Designing a nanobody against ketosteroid isomerase

The target, a ketosteroid isomerase from Hyphomicrobiales: MDLRRRLRDLCDAFNAHDIDLIMTYFAEDCILEMPRGQHPWGSRFEGKTKVREALASRFQGLPDVAYNNAEHFVDEASGTGISRWFLMGTSVNGTKTEVQGCDLYTFRNGKVIRKDSYWKIVE

The starting nanobody (VHH): QVQLQESGGGLVQAGGSLRLSCTTSGFTSGINVLSWFRQAPGEEREFVGAISRRGGDTYYADSVKGRFTISRDNAKNTFYLQMNSLKTEDTAVYYCAARARLRDSNTLSHYWGQGTQVTVSS

A model of the two together, with the target as the first chain:
């Protein structure tokens, strides 16, 4: 199974908000870096349990979030990839969010060991 | 052609219960997320809760958590909003909305029902 297909399937799992399915793509020692936080790298979550909790909180904050028009780029030799998409969602307080962003992925044996997320800044 | 139709609204006394239904049709690729929103006169539309495609993950606004429950019946293509311990501030038009892909579109759009009125009297 190639990495580009795996990224497409993972994006579909995110769009279904299926946390159980999403986490099957991640290694036990995975790292998630969110686009916002107190550090130059945003917020970092280590291990499958903390990554699950962080991703679940995204769905809690944007319960109808969709990652639209996704494009996927991979380098099979290095086990890296990028998913670029247009995020749309409604926050729990009714505010609409529309932002272009991307995720940088590192794979090991077909599993995600790092997901590093970036959003454009909308002012 | 996709459709969502809410039903089950009406007049209920504070402290009472009501169950809303959202019957769906035409979503051949499935519904990724089903959400309930509500809108009181002069207010912005407010998120109430959502249920994911698999039906295992539900999400609720703080104002309704513990009182409202979303469920589904796949055989009937119907989603439910069970509303318990209703308060006068729950008075609103309630809408169901589906996040879904139309045919071969690469876009998951929101499709809205027509709404059903819930009025909670003191």
């Amino acid at each position: 199974m190639d990495l580009r297909r795996r990224l497409r399937d993972l994006c579909d799992a995110f769009n279904a908000h299926d946390i159980d399915l999403i986490m099957t793509y991640f290694a036990e020692d995975c790292i998630l870096e969110m686009p916002r936080g107190q550090h130059p790298w945003g917020s970092r979550f280590e291990g499958k349990t903390k990554v699950r909790e962080a991703l679940a909180s995204r769905f809690q904050g944007l319960p109808d979030v969709a990652y639209n028009n996704a494009e996927h780029f991979v380098d099979e030799a290095s086990g890296t990839g990028i998913s670029r998409w247009f995020l749309m969602g409604t926050s729990v307080n009714g505010t609409k969010t529309e932002v272009q962003g991307c995720d940088l992925y590192t794979f090991r044996n077909g599993k995600v060991i790092r997901k590093d997320s970036y959003w454009k800044i909308v002012e | 052609q996709v459709q969502l139709q809410e039903s089950g609204g009406g007049l209920v006394q504070a402290g009472g219960s009501l169950r809303l239904s959202c019957t769906t049709s035409g979503f051949t690729s499935g519904i990724n997320v089903l959400s309930w929103f509500r809108q009181a006169p002069g207010e912005e539309r407010e998120f109430v809760g959502a249920i994911s495609r698999r039906g295992g993950d539900t999400y609720y606004a703080d104002s309704v958590k513990g009182r409202f429950t979303i469920s589904r019946d796949n055989a009937k293509n119907t989603f439910y909003l069970q509303m318990n311990s209703l308060k006068t501030e729950d008075t609103a038009v309630y809408y169901c909305a589906a996040r879904a892909r139309l045919r071969d579109s690469n876009t998951l759009s929101h499709y809205w029902g027509q709404g059903t009125q819930v009025t909670v009297s003191s």

The site on the target has two neighbouring parts. One is a helix bearing Asp12, Asn15 and Ala16, which runs into a loop at His17 and Asp18. The other leads from helical Phe59 and Gln60, through a loop at Pro63 and Asp64, into the strand from Ala66 to Asn68 and the loop beyond, with Met88 and Val92 nearby. Numbering is sequential along each chain and follows no antibody scheme.

All structures and binding effects described here are computed, and none has been measured. Each step mutates the parent, meaning the best design so far. The first parent is the starting nanobody, which cannot be placed on the target with confidence.

1. Asp57Leu, in the binder's CDR2, leaves predicted affinity about the same. The leucine only grazes target His17 and Ile19, so trading a charge for a hydrophobic side chain seems to add too little contact to matter. The starting design remains the parent.

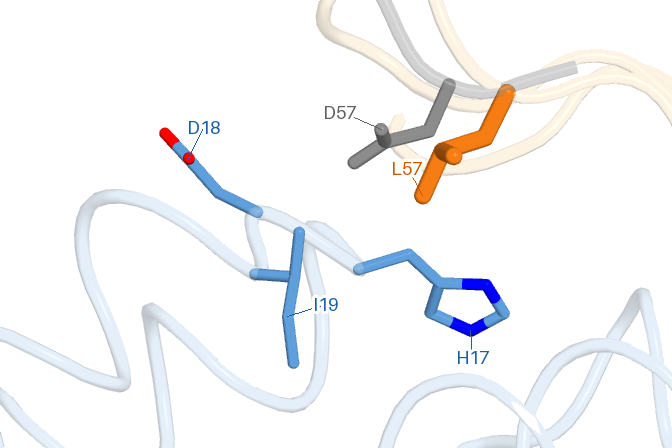
Asp57Leu, with the old side chain in gray, the new one in orange, and target His17, Asp18 and Ile19 in blue. Here and below, any dashes link polar atoms that lie close in one sampled model; the text follows the consensus of the predictions, so the two can differ.

2. Tyr59Val, also in CDR2, gives higher predicted affinity. Where the tyrosine had no reliable placement, the valine rests against target Gln60 and Pro63. A compact, branched hydrocarbon plausibly fits beside the proline ring more easily than a long aromatic group does. Val59 is carried forward.

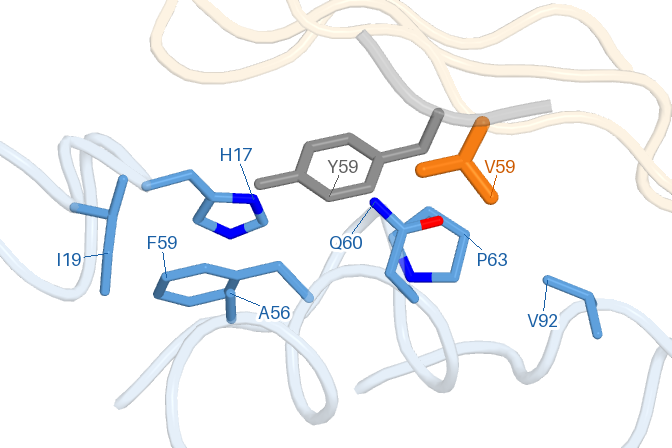
Tyr59Val, with target residues including Phe59, Gln60 and Pro63.

3. With Asn32Phe in CDR1, predicted affinity is much lower. The parent's asparagine lies against target Asn15 and hydrogen bonds to its backbone, whereas the mutant has no dependable binding mode. A phenyl ring cannot make that bond, which this particular parent may rely on to stay docked. The mutation is dropped.

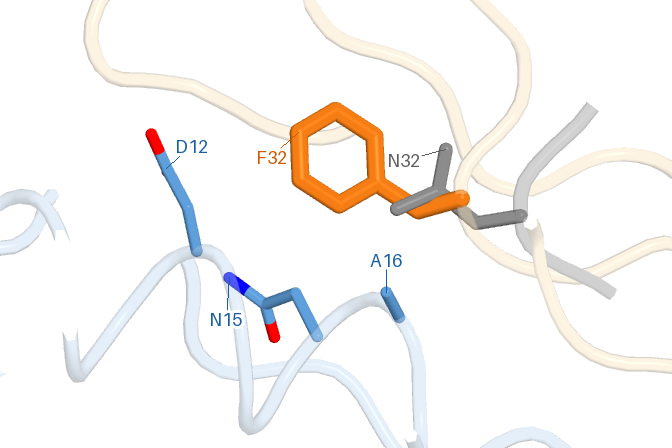
Asn32Phe beside target Asp12, Asn15 and Ala16.

4. Asn32Phe/Asp57Asn puts predicted affinity far below the parent's. Binder Asp57 has no persistent contact to lose, but Asn32 again gives up its bond to target Asn15, and the docking becomes uncertain. Since Asn32Phe alone does as much, this says little about position 57. Neither mutation is kept.

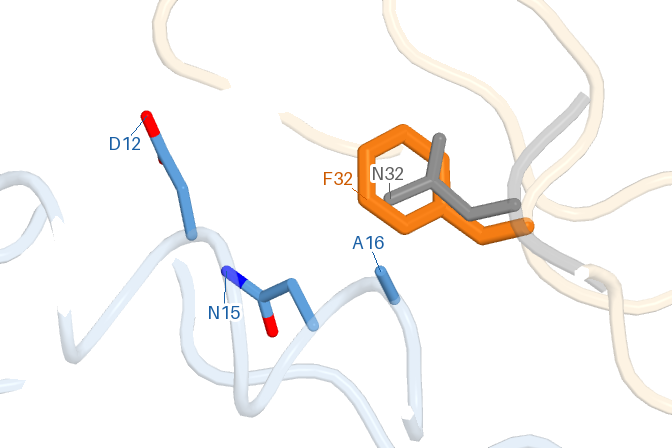
The Asn32Phe mutation of this pair, with target Asp12, Asn15 and Ala16.

5. Ser52Glu/Arg53Lys, in CDR2, lowers predicted affinity sharply. In the parent, Ser52 sits against target His17 and Arg53 brushes target Ala16; the double mutant finds no convincing position. Glutamate may be too large here, or unwelcome near target Asp18, but its effect cannot be separated from the lysine's. The parent stands.

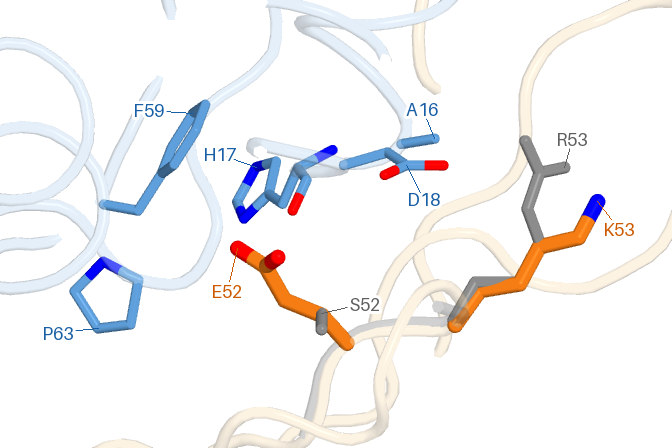
Ser52Glu/Arg53Lys laid onto the parent's pose, with target residues including Ala16, His17 and Asp18.

6. Predicted affinity is higher with Asp57Asn alone. The aspartate makes no lasting contact, while the asparagine hydrogen bonds to target Gln60. An amide is nearly the same size as a carboxylate but is neutral and can donate hydrogen bonds as well as accept them, which probably suits this partner. Asn57 joins Val59 in the parent.

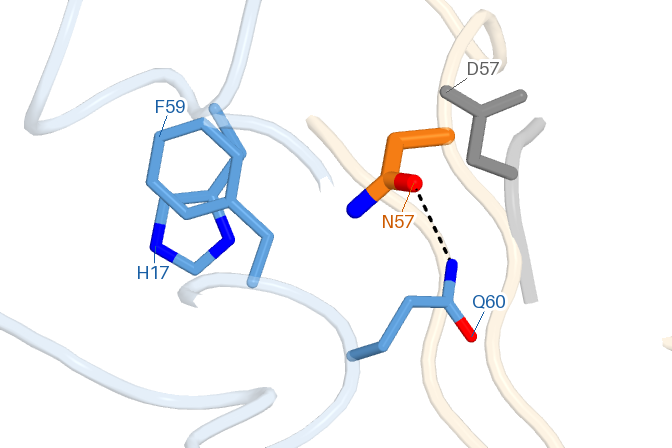
Asp57Asn with target His17, Phe59 and Gln60.

7. Asn57Ile makes no appreciable difference to predicted affinity. The hydrogen bond to target Gln60 gives way to packing against target His17 and Phe59, and binder Asn106 picks up contact with target Asn69. The new packing may roughly repay the lost bond. The parent keeps Asn57.

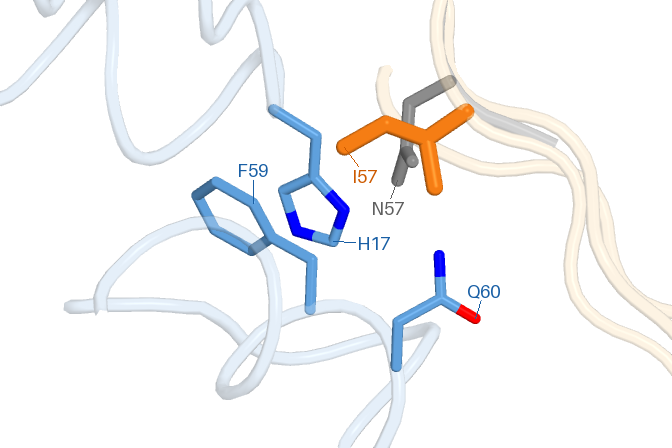
Asn57Ile with target His17, Phe59 and Gln60.

8. Arg99Ile, in CDR3, brings much lower predicted affinity. The arginine forms a salt bridge with target Asp64, hydrogen bonds to that residue's backbone and lies against target Ala66. Isoleucine offers neither the charge nor the reach, and the complex is no longer well defined. Arg99 looks like an anchor, and it stays.

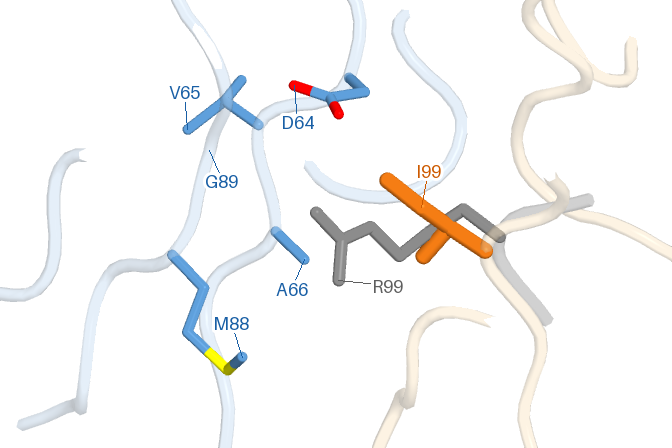
Arg99Ile, with target residues including Asp64, Ala66 and Met88.

9. Ser52Gly/Leu108Ile, spanning CDR2 and CDR3, yields higher predicted affinity. Ser52 packed against target His17, and the glycine only skims that residue and Ala16. Next door, however, binder Arg53 now settles on target Ala16 with a hydrogen bond between their backbones, and binder Ala50 reaches target Pro63. Ile108 does what the leucine did, contacting target Asn15 and Ala66 and bonding through its backbone to target Asn68. Binder Asn32 loses its bond to target Asn15, and binder Arg99 its contact with target Ala66. Glycine may let CDR2 seat more closely, though neither mutation is tested alone. Both are carried forward.

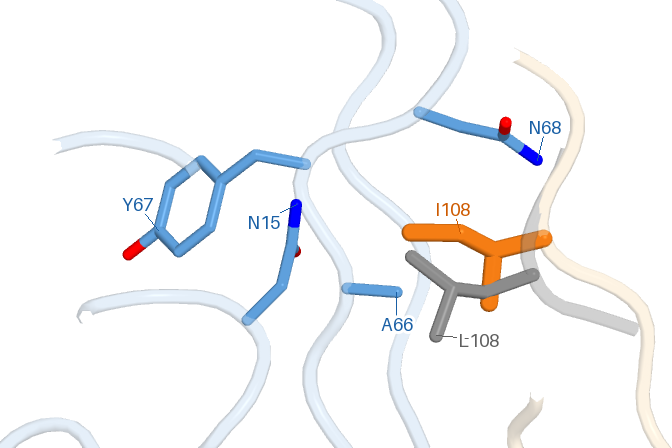
Leu108Ile with target Asn15, Ala66, Tyr67 and Asn68.

10. For Arg99Tyr/Ile108Gly, both in CDR3, predicted affinity is far lower. Tyrosine cannot replace the salt bridge to target Asp64, glycine has no side chain to lay against target Asn15 and Ala66, and no reliable docking remains. Either loss could be responsible, although step 8 already suggests that the arginine is hard to spare. The parent is unchanged.

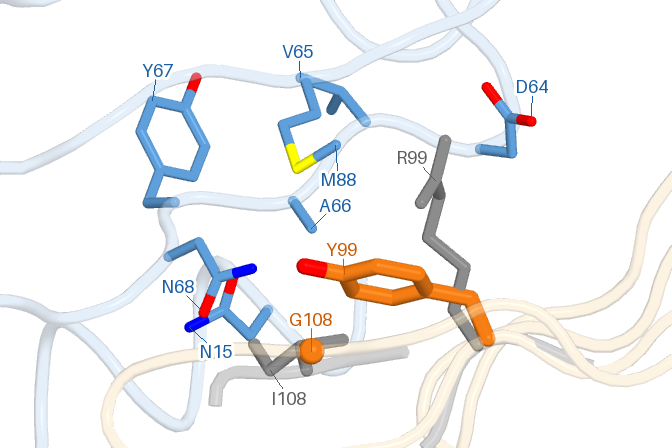
Arg99Tyr/Ile108Gly laid onto the parent's pose, with target residues including Asn15, Asp64, Ala66 and Asn68.

11. Val33Leu, in CDR1, makes predicted affinity much lower. The valine nestles against target His17 and Asp64, while the leucine variant cannot be placed with any certainty. Both side chains are hydrophobic, so shape is the likely cause: this spot may have no room for a longer one. Val33 is retained.

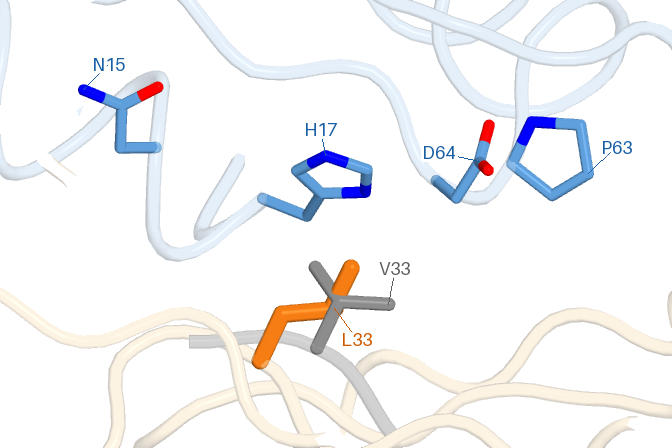
Val33Leu with target Asn15, His17, Pro63 and Asp64.

12. Asn32Phe/His110Tyr, in CDR1 and CDR3, moves predicted affinity higher. Asn32 touched only target Asn15, whereas the phenyl ring spreads across target Asp12, Asn15 and Ala16. His110 scarcely reached target Asp64, but the tyrosine both packs against it and hydrogen bonds to it. Binder Arg99 also regains target Ala66. Unlike in step 3, Asn32 has no hydrogen bond left to lose, which may make the ring affordable; alternatively, the tyrosine may supply the gain. Both mutations enter the parent.

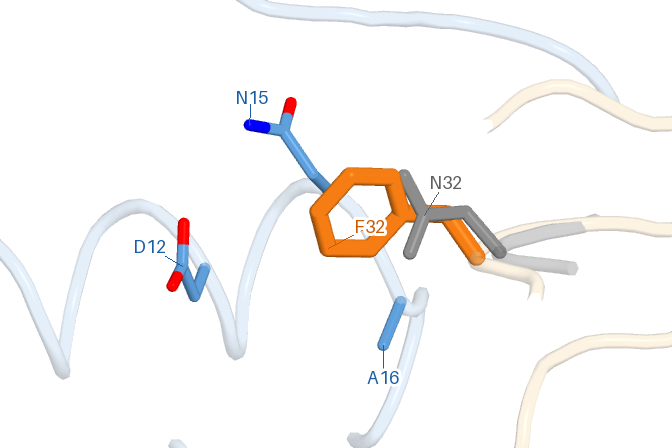
Asn32Phe with target Asp12, Asn15 and Ala16.

13. Predicted affinity is far lower with Val33Tyr/Arg53Leu. In the parent, Val33 contacts target His17, and Arg53 holds target Ala16 by packing and a backbone hydrogen bond. The mutant has no settled orientation. Crowding at position 33 would agree with step 11, but the loss of the arginine may matter too. The pair is discarded.

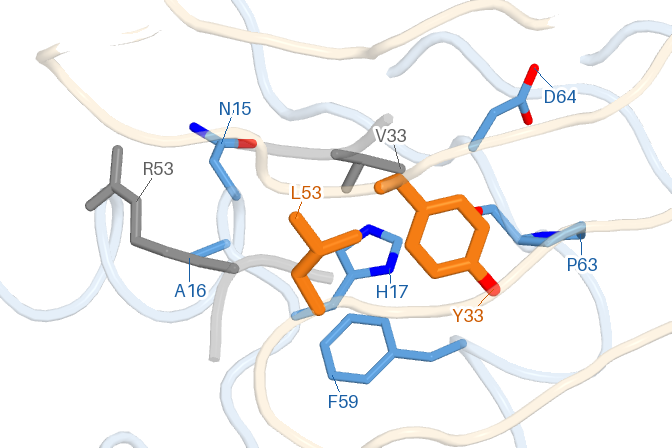
Val33Tyr/Arg53Leu, with target residues including Ala16, His17 and Asp64.

14. Arg53Tyr on its own gives much lower predicted affinity. The tyrosine makes no stable contact, so the packing and backbone bond with target Ala16 both go, and binder Ala50 comes away from target Pro63. In principle tyrosine could make the same backbone bond, which suggests that the arginine side chain helps position this stretch of CDR2. Arg53 stays.

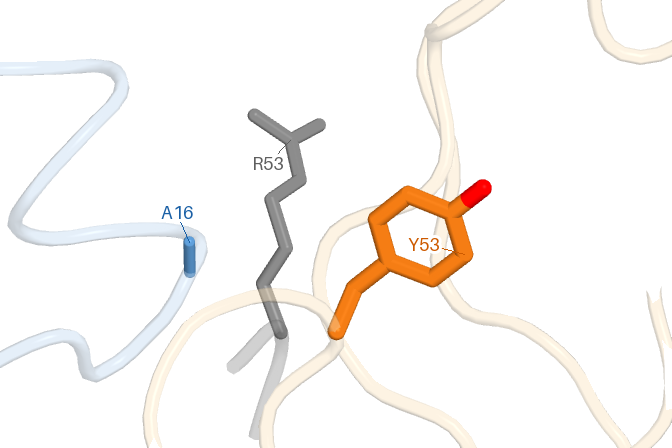
Arg53Tyr beside target Ala16.

15. Tyr110Asp sends predicted affinity much lower. The hydrogen bond and packing with target Asp64 disappear, and a new bond from the backbone of binder Thr58 to target Gln60 does not compensate. Aspartate is probably too short to reach, and its charge would be repelled by target Asp64. The parent keeps Tyr110.

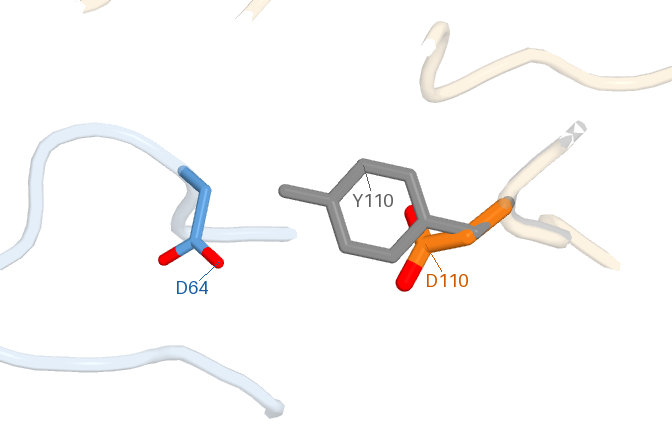
Tyr110Asp beside target Asp64.

16. Phe32Asn/Ile108Leu restores two starting residues, and predicted affinity is far lower. Asn32 recovers its bond to the backbone of target Asn15 but lacks the ring's contact with target Asp12. Leu108 keeps the backbone bond to target Asn68 but no longer packs against it. Elsewhere, binder Ala50 and Arg99 lose contact with target Pro63 and Met88 respectively, and binder Asn106 loses its bond to the backbone of target Ala70. The interface appears to loosen broadly, though neither mutation can be singled out. The parent stands.

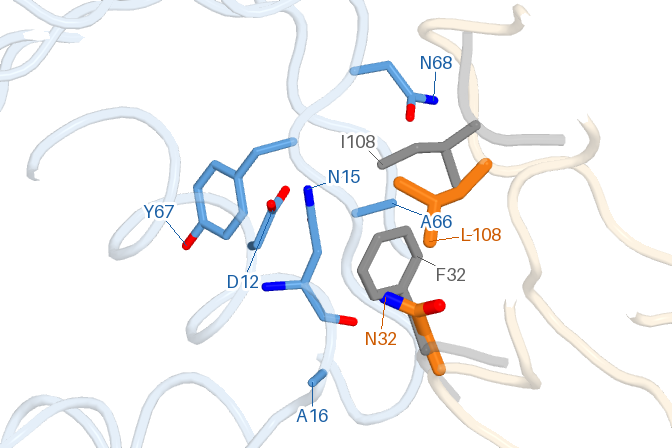
Phe32Asn/Ile108Leu, with target residues including Asp12, Asn15, Ala66 and Asn68.

17. With Val59Tyr/Ile108Leu, predicted affinity is much lower. The tyrosine keeps the valine's contacts with target Gln60 and Pro63 and adds target Phe59, so its contacts do not explain the drop. The leucine stops packing against target Ala66 and Asn68, binder Arg99 stops packing against target Asp64, and binder Asn106 loses its backbone bond and packing with target Asn69. CDR3 seems less well seated, through either mutation or both. Neither is kept.

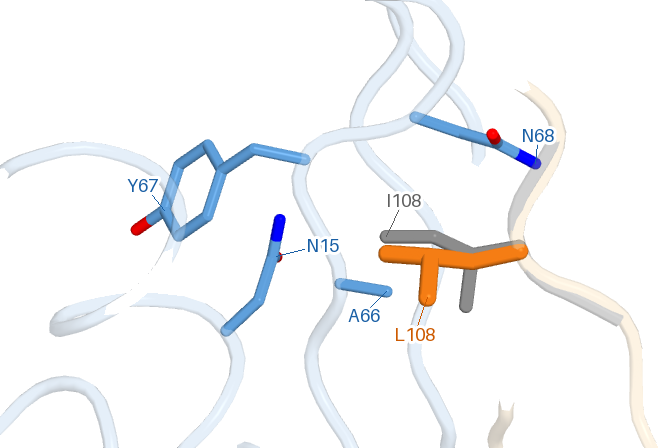
Ile108Leu with target Asn15, Ala66, Tyr67 and Asn68.

The best design is the one made in step 12, which differs from the start by Asn32Phe/Ser52Gly/Asp57Asn/Tyr59Val/Leu108Ile/His110Tyr. Its predicted affinity is far higher than the starting nanobody's, and its interface is modelled with confidence.

Its sequence: QVQLQESGGGLVQAGGSLRLSCTTSGFTSGIFVLSWFRQAPGEEREFVGAIGRRGGNTVYADSVKGRFTISRDNAKNTFYLQMNSLKTEDTAVYYCAARARLRDSNTISYYWGQGTQVTVSS

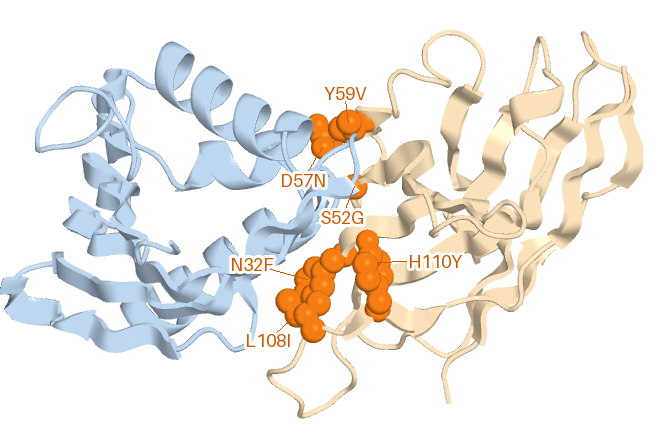
The final complex, with the target in pale blue, the binder in pale orange, and side chains that differ from the start as orange spheres.

The predictions favor a binder that meets this target's acidic residues with positive charges and hydrogen bond donors. Target Asp64 is central, taking a salt bridge from binder Arg99 and a hydrogen bond from binder Tyr110. Binder Arg54 and Arg101 pair with target Asp18 and Asp12 respectively, though neither is tested by mutation. Binder Asn106, Thr107 and Ile108 hydrogen bond along target Asn68 to Ala70, and designs with isoleucine at 108 fare better than those with leucine, always alongside another change.

Around target Ala16 and His17, the favored binder has a compact valine at 33 and an arginine at 53, with glycine at 52 in the best combination. Phenylalanine at 32 covers the target helix, but is favored only in a design that also has Gly52, Ile108 and Tyr110. Target Pro63 takes hydrophobic contacts from binder Val59, Ala50 and framework Phe47. Binder position 57 is more permissive: asparagine and isoleucine do about equally well, and it is not among the final design's steady contacts.

The predictions argue against enlarging binder Val33, exchanging Arg53 or Arg99 for hydrophobic or aromatic residues, and placing an acid at 110, opposite target Asp64.